# Design review: a nanobody against ribosomal protein bS6

The starting design was a 123-residue nanobody (VHH) modelled against the β-sheet face and neighbouring loops of small ribosomal subunit protein bS6. All structures and binding effects described here were predicted by a model, and none is an experimental finding.

Target sequence: MRPYEIMVILDPTLDERTVAPSLETFLNVVRKDGGSVEKVDIWGRRRLAYEIAKHAEGIYVVIDLKAEPATVSELDRQLSLNESVLRTKVMRTDKH

Starting nanobody: EVQLVESGGGLVKPGGSLRLSCAASGRTRRIYDMAWFRQAPGKEREFVSAILPFDDPVYADSVKGRFTISRDNAKNSLYLQMNSLRAEDTAVYYCAAAEKVSPEFYPEDYDYWGQGTLVTVSS

Structure prediction before any mutation:
């Protein structure tokens, strides 16, 4: 298990109160593989550098995980296929 | 506890160029928004440019096409290349950093600030 951070930018038209429940299906991939979700930090709507799908804003979420690399790759793949996900970025947090 | 130190300011003629640097040190892993602000005498601090997650740059309209923001992650450094400088670019330039992306790039949204570097554009 390695520490990861994943940043997810979501469709700004989503209700902020539904963001955490909407992510739970994806995060269960981590839990089923024996990993853990350490933190889900929902920042709210923030500006994008450029429009994505005609949106100038997105809902930013930062998720701290401990998981196997293959589990994180599968999570990233599933998120990237979801129409409410505008962008994702995965980073290992145990590197300098 | 992030420390920011700007350098590269000076006197330059209109149409000239300068490159500003900002060295970041301390707990920089959680910095997701780095920006340049400037303050001219008698004016409020105003946004110039930011680099967001995914290394995406943002520019104020007044500097688009003339200024270029960049970052060197290996050196924990932020740069501002300023070309085609005008008298109205005269200001103290500040490096700023935030632990979250700033919604509208207000100075109040930034957690850490440098002491500034003076840029004077004059004949």
């Amino acid at each position: 298990m390695r520490p990861y951070e994943i940043m997810v930018i979501l469709d700004p038209t989503l209700d902020e109160r539904t963001v955490a429940p909407s992510l739970e299906t994806f995060l269960n991939v981590v839990r089923k593989d024996g990993g853990s979700v350490e933190k889900v930090d929902i920042w709210g709507r923030r500006r994008l550098a450029y429009e994505i799908a005609k949106h100038a804003e997105g809902i930013y979420v930062v998720i701290d995980l401990k998981a196997e690399p293959a589990t994180v790759s599968e999570l990233d793949r599933q998120l990237s296929l979801n129409e409410s996900v505008l962008r994702t970025k995965v980073m290992r947090t145990d590197k300098h | 506890e992030v420390q920011l130190v700007e350098s590269g300011g000076g006197l330059v003629k209109p149409g000239g160029s300068l490159r500003l640097s900002c060295a970041a040190s301390g707990r920089t892993r959680r910095i997701y928004d780095m920006a340049w602000f400037r303050q001219a005498p008698g004016k409020e601090r105003e946004f110039v440019s930011a680099i967001l997650p995914f290394d995406d740059p943002v520019y104020a309209d007044s500097v688009k096409g003339r200024f270029t923001i960049s970052r060197d992650n290996a050196k924990n450094s932020l740069y501002l290349q300023m070309n085609s400088l005008r008298a109205e670019d005269t200001a103290v330039y500040y490096c700023a950093a935030a632990e979250k992306v700033s919604p509208e790039f207000y100075p109040e949204d930034y957690d850490y600030w440098g002491q500034g570097t003076l840029v004077t554009v004059s004949s």

Numbering runs sequentially along each chain and follows no antibody scheme. In CDR1, binder R29, R30 and Y32 reached a patch that included target E5, M7, D64 and T93. In CDR2, binder F54 lay against target I9 and the R87–K89 strand, while binder D56 paired with target R87. In CDR3, binder K100 paired with target D41, and binder V101 rested against target W43, R46 and Y60, with a backbone hydrogen bond to R46.

Each design was compared with the baseline, meaning the best design up to that point. Edits always refer to the binder.

## R29→S

Binder R29 in CDR1 rested against target T93. Shortening it to serine was predicted to be severely damaging, and no reliable binding arrangement emerged. Serine probably lacked the reach to meet that loop, and it also removed a positive charge near an acidic part of the target.

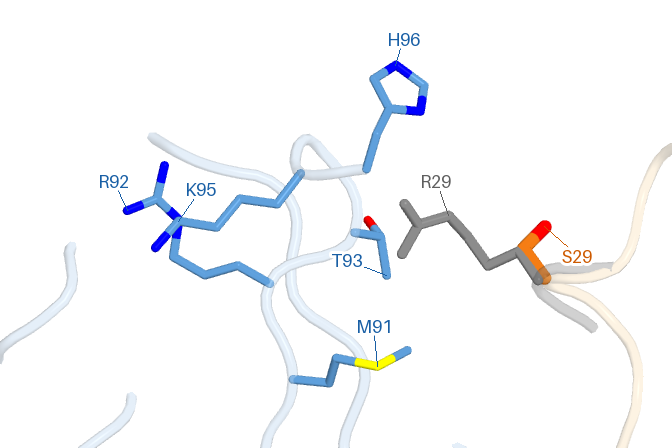
R29→S overlaid on the baseline pose, with the old side chain in gray, the new one in orange and target residues, including R92, T93 and K95, in blue. Each close-up shows one of several predicted models, with close polar atoms joined by dashes; the text follows the consensus of the predictions, so the two can differ.

## Y32→D

Aspartate replaced binder Y32, which hydrogen-bonded to target E5 and lay against E5, M7 and W43. This design was expected to be a much weaker binder and could not be placed with confidence. The likely cost was twofold: methionine and tryptophan lost an aromatic partner, and a negative charge arrived beside a glutamate.

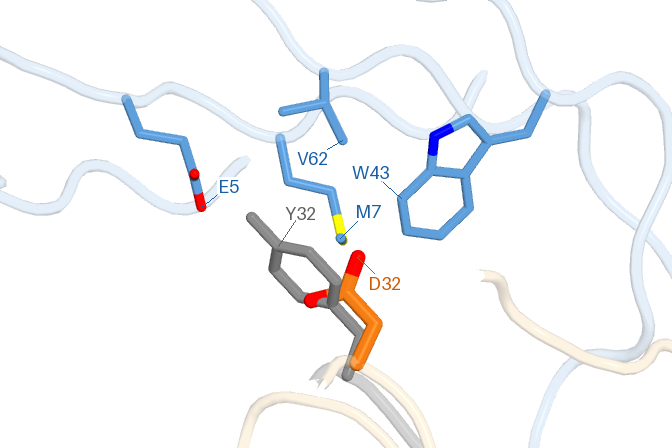
Y32→D overlaid on the baseline pose, with target E5, M7, W43 and V62.

## P53→V/F54→Q

In CDR2, binder P53 touched target M7, while binder F54 spanned target I9, R87, T88 and K89. Replacing both was predicted to be highly damaging, leaving the binding mode uncertain. Polar glutamine may have been a poor substitute for the ring, and losing proline may have loosened the loop, but the effects were not separated.

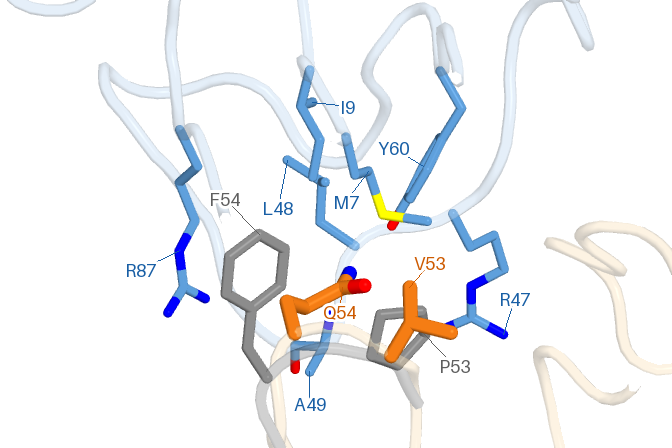
P53→V/F54→Q overlaid on the baseline pose, near target M7, I9 and R87.

## F105→Y

This edit added a hydroxyl to binder F105, a CDR3 residue lying against target R47. It was predicted to be tolerated, with no clear gain or loss, and was not carried forward. The tyrosine made no consistent target contact, which suggested that the original contact had contributed little.

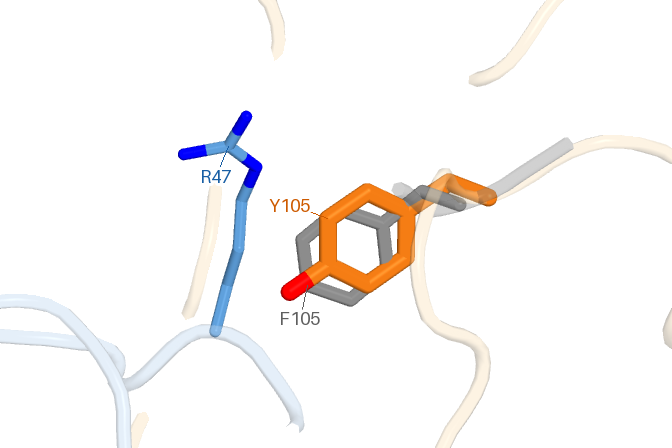
F105→Y with target R47.

## Y32→L/L52→F

Leucine replaced binder Y32 over target E5, M7 and W43, and phenylalanine replaced binder L52 beside target A49. A far weaker binder was expected, and the complex had no dependable geometry. Leucine could not supply tyrosine's hydrogen bond or flat ring, although crowding at position 52 might also have contributed.

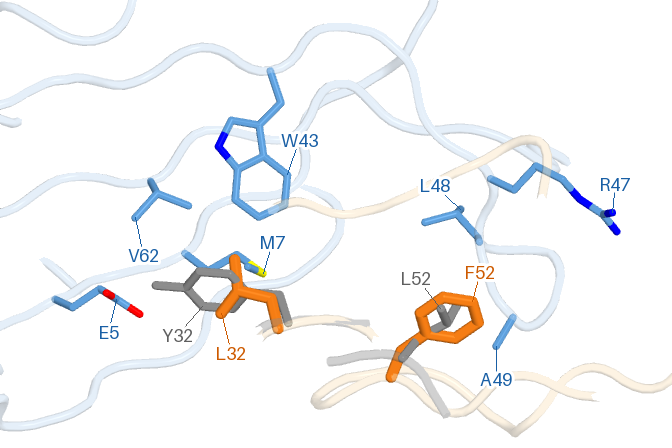
Y32→L/L52→F overlaid on the baseline pose, near target E5, M7, W43 and A49.

## R30→K/S102→A

Binder R30 formed a salt bridge with target D64, whereas binder S102 in CDR3 had no regular partner. Together, the edits were predicted to be advantageous, and this design became the baseline.

Binder K30 now bridged both E5 and D64 of the target. Binder A102 only grazed target R46, and binder F105 lost its contact with target R47. Lysine's compact charged tip may have fitted between the two acids better than arginine's broad one, though neither edit was tested alone.

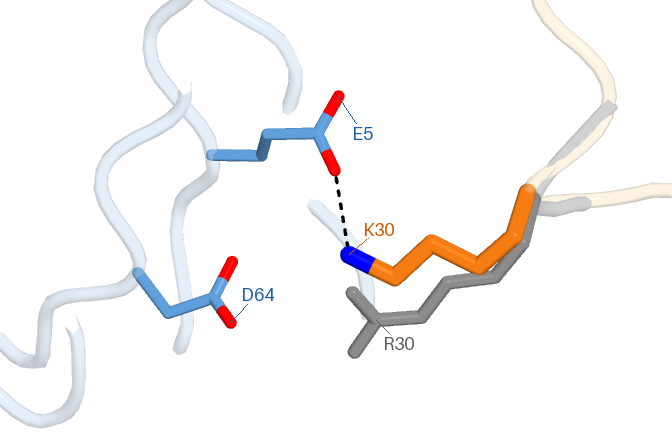
R30→K with target E5 and D64.

## E99→R

Binder E99 in CDR3, which only brushed target W43, had its charge reversed. The result was expected to be a stronger binder, so R99 joined K30 and A102 in the baseline.

Arginine made the same marginal contact, while elsewhere binder Y32 gained contact with target V62. The local contacts did not explain the gain. A changed loop shape or a better long-range match to the target's acidic residues was possible.

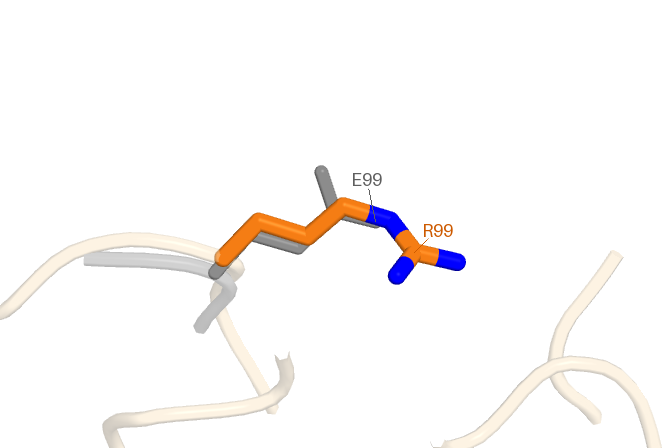
E99→R, with no target residue close enough to be drawn.

## K30→R/A102→Y

Binder K30, paired with target E5 and D64, went back to arginine, and binder A102, at the edge of target R46, became tyrosine. The combination was predicted to be very damaging and gave no trustworthy pose. Since the starting design had accommodated R30, tyrosine's bulk was a plausible cause, perhaps compounded by losing lysine's double salt bridge.

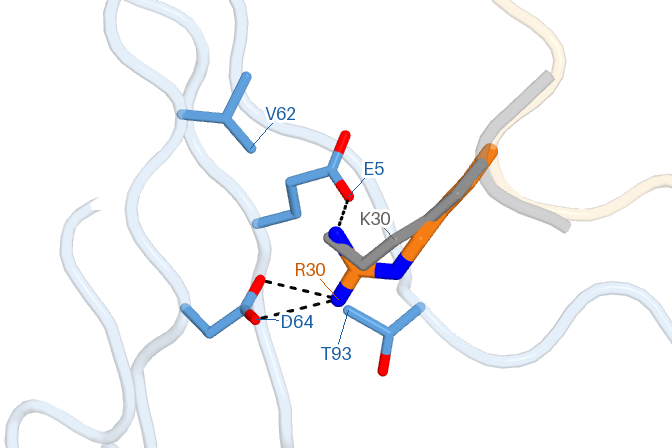
K30→R with target E5, V62, D64 and T93.

## P53→V/E104→I

Binder P53 sat against target M7, and binder E104 skimmed target R47. With valine and isoleucine in their places, the design was expected to bind far more weakly, and its placement was unresolved. Both designs containing V53 had now fared badly, consistent with a structural role for proline. Removing an acid near a target arginine could also have mattered.

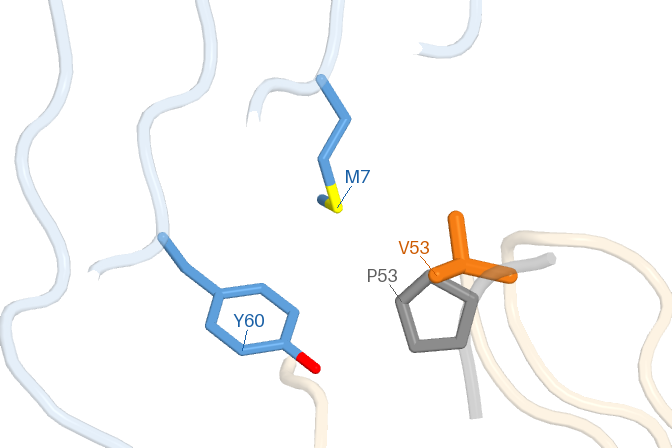
P53→V with target M7 and Y60.

## Y32→M/P103→Q

These edits replaced binder Y32, by now touching target E5, M7, W43 and V62, and binder P103, which leaned on target R46. They were predicted to be strongly damaging, with no convincing complex. Methionine kept some hydrophobic bulk but lacked the ring and hydroxyl, while glutamine may have made CDR3 more flexible. Either could have been responsible.

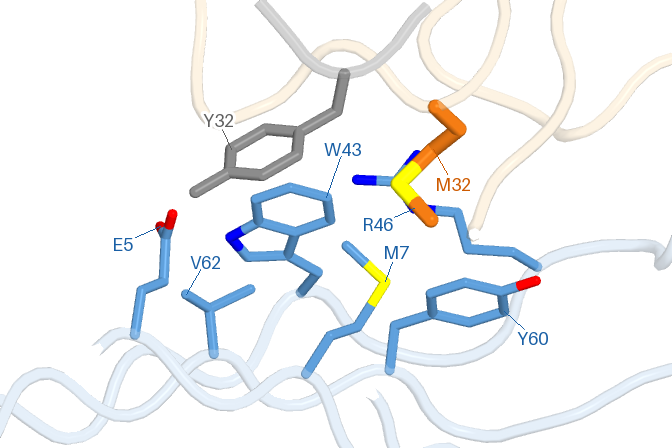
Y32→M with target residues including E5, M7, W43 and V62.

## K30→R/L52→W

Arginine replaced binder K30 between target E5 and D64, and tryptophan replaced binder L52, which lightly touched target R47 and A49. The prediction was for a much weaker binder with no settled orientation. As with phenylalanine earlier, a large ring may not have fitted at position 52, but each came with another suspect edit.

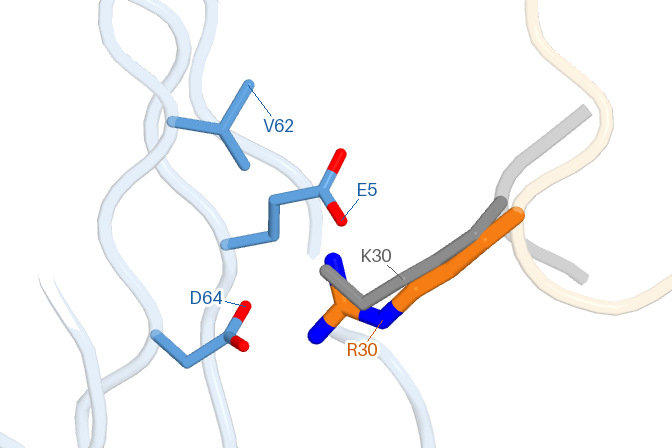
K30→R overlaid on the baseline pose, with target E5, V62 and D64.

## Y32→I/P103→K

Binder Y32, the hydrogen-bond partner of target E5, became isoleucine, while binder P103, against target R46, became lysine. This pair was predicted to be severely damaging, and no contacts could be assigned reliably. Another aliphatic side chain had apparently failed to stand in for tyrosine, though repulsion between the new lysine and target R46 was also plausible.

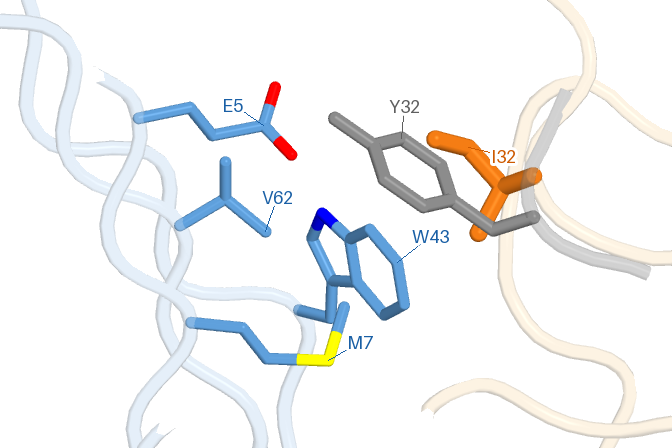
Y32→I overlaid on the baseline pose, with target E5, M7, W43 and V62.

## R29→S/K30→R

In this baseline, binder R29 formed a salt bridge with target E5, and binder K30 bridged target E5 and D64. Editing both was expected to give a far weaker binder, whose position on the target remained uncertain. R29→S had been very costly alone in the starting design, so it may have accounted for much of this loss.

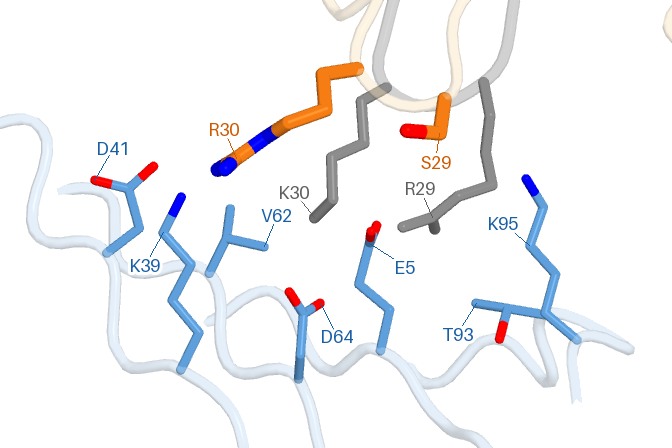
R29→S/K30→R overlaid on the baseline pose, near target E5, D64 and T93.

## L52→G/F54→L

Two CDR2 side chains were made smaller: binder L52, which grazed target R47 and A49, and binder F54, which covered target M7, I9, R87, T88 and K89. The design was expected to be a weaker binder and was not kept.

G52 had no steady partner, and L54 reached only target R87 and K89. Binder D56 lost its salbridge partner, target R87, while binder Y32 and P103 lost contact with target V62 and R46, respectively. Binder P53 gained a backbone hydrogen bond to target K89, and binder K100 came against the like-charged target R46. Leucine probably preserved only part of the ring's hydrophobic coverage, and glycine may have let the loop shift.

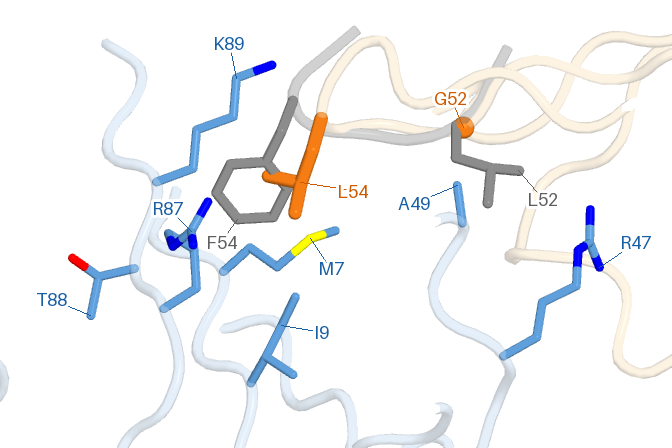
L52→G/F54→L with target residues including M7, I9, A49, R87 and K89.

## P57→M/V58→F

Both CDR2 positions faced target A49, which binder P57 brushed and binder V58 contacted more fully. The edits were predicted to be advantageous, and both entered the baseline.

M57 remained marginal, but F58 spread across target R47, L48 and A49. Binder Y32 lost contact with target V62, as did binder D56 with target Y50. The ring's broader coverage was the likeliest source of the gain, although removing proline could also have helped the backbone adjust.

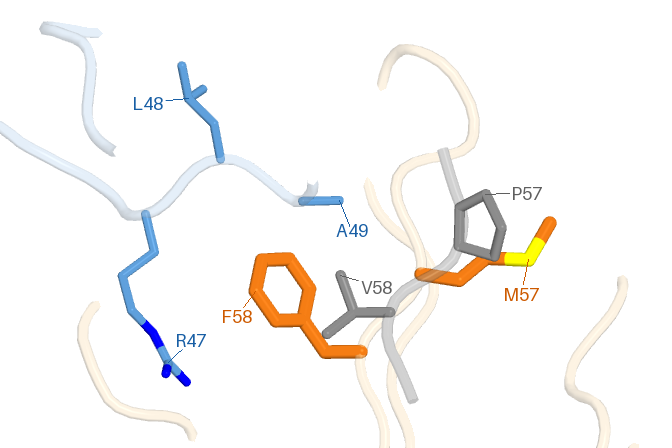
P57→M/V58→F with target R47, L48 and A49.

## P53→W/F54→E

Tryptophan replaced binder P53 against target M7, and glutamate replaced binder F54 over target M7, I9 and R87–K89. A much weaker binder was expected, and no well-defined complex was found. Despite the basic target residues nearby, glutamate probably suited this partly hydrophobic patch poorly. Tryptophan may also have been too large for proline's space.

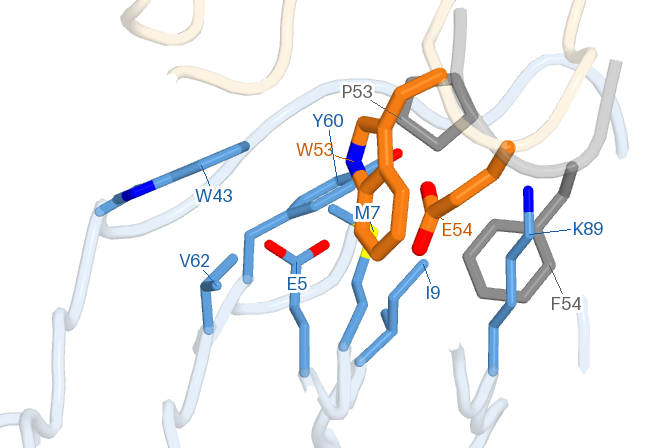
P53→W/F54→E overlaid on the baseline pose, near target M7, I9, Y60 and K89.

## D56→M/K100→V

Binder D56 touched target A49 and paired with target R87, while binder K100 lay along target W43 and paired with target D41. Making both hydrophobic was predicted to be highly damaging, and the pose became unreliable. Losing two salt bridges was the likely reason, though their individual importance remained unknown.

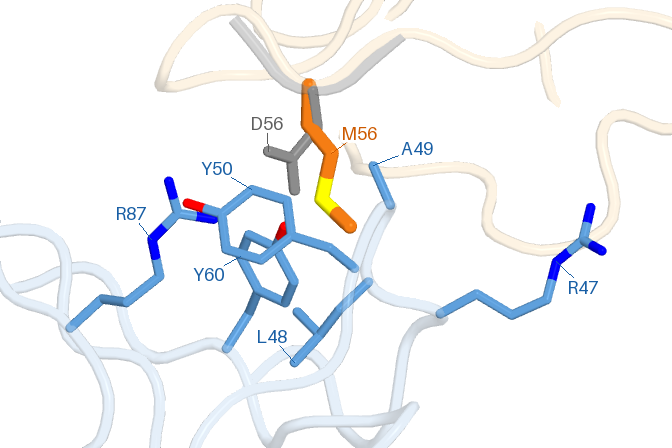
D56→M overlaid on the baseline pose, near target A49, Y50 and R87.

## R30→K/P57→M/V58→F/E99→R/S102→A

The best design carried these five edits. It had a confidently modelled interface and was expected to be a much stronger binder than the starting nanobody.

Final nanobody: EVQLVESGGGLVKPGGSLRLSCAASGRTRKIYDMAWFRQAPGKEREFVSAILPFDDMFYADSVKGRFTISRDNAKNSLYLQMNSLRAEDTAVYYCAAARKVAPEFYPEDYDYWGQGTLVTVSS

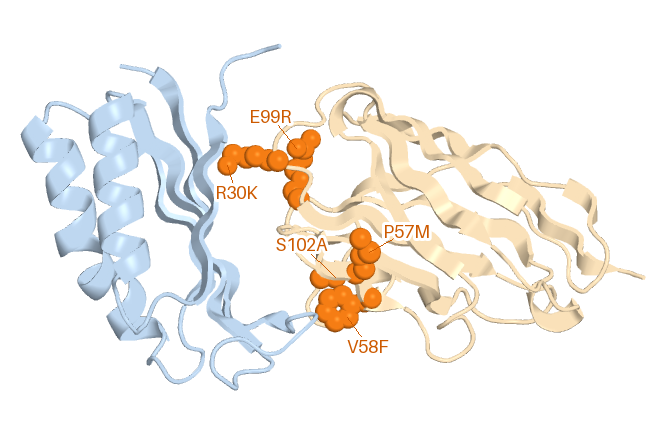
The whole final complex, with the target in pale blue, the binder in pale orange and the side chains that differ from the start as orange spheres.

## What bS6 asks of a binder

The predictions favored aromatic side chains across the target's exposed sheet and adjoining loop: binder Y32 over target M7 and W43 with a hydrogen bond to E5, binder F54 over target M7, I9 and R87–K89, and binder F58 along target R47–A49. Binder V101 held its place against target W43, R46 and Y60, but was never varied.

Around these contacts, the predictions favored complementary charges: binder R29 and K30 at the target's E5/D64 patch, binder D56 opposite target R87, and binder K100 opposite target D41. Arginine was preferred to glutamate at binder position 99 despite little direct contact, and position 105 accepted either phenylalanine or tyrosine.

The clearest things to avoid in the binder were serine at 29 and aspartate at 32. The predictions also disfavored designs that put aliphatic residues at 32, replaced F54, removed proline at 53 or 103, added large rings at 52 or 102, or stripped the charges from 56 and 100. Those cautions came from paired edits, so they were less certain for any single position.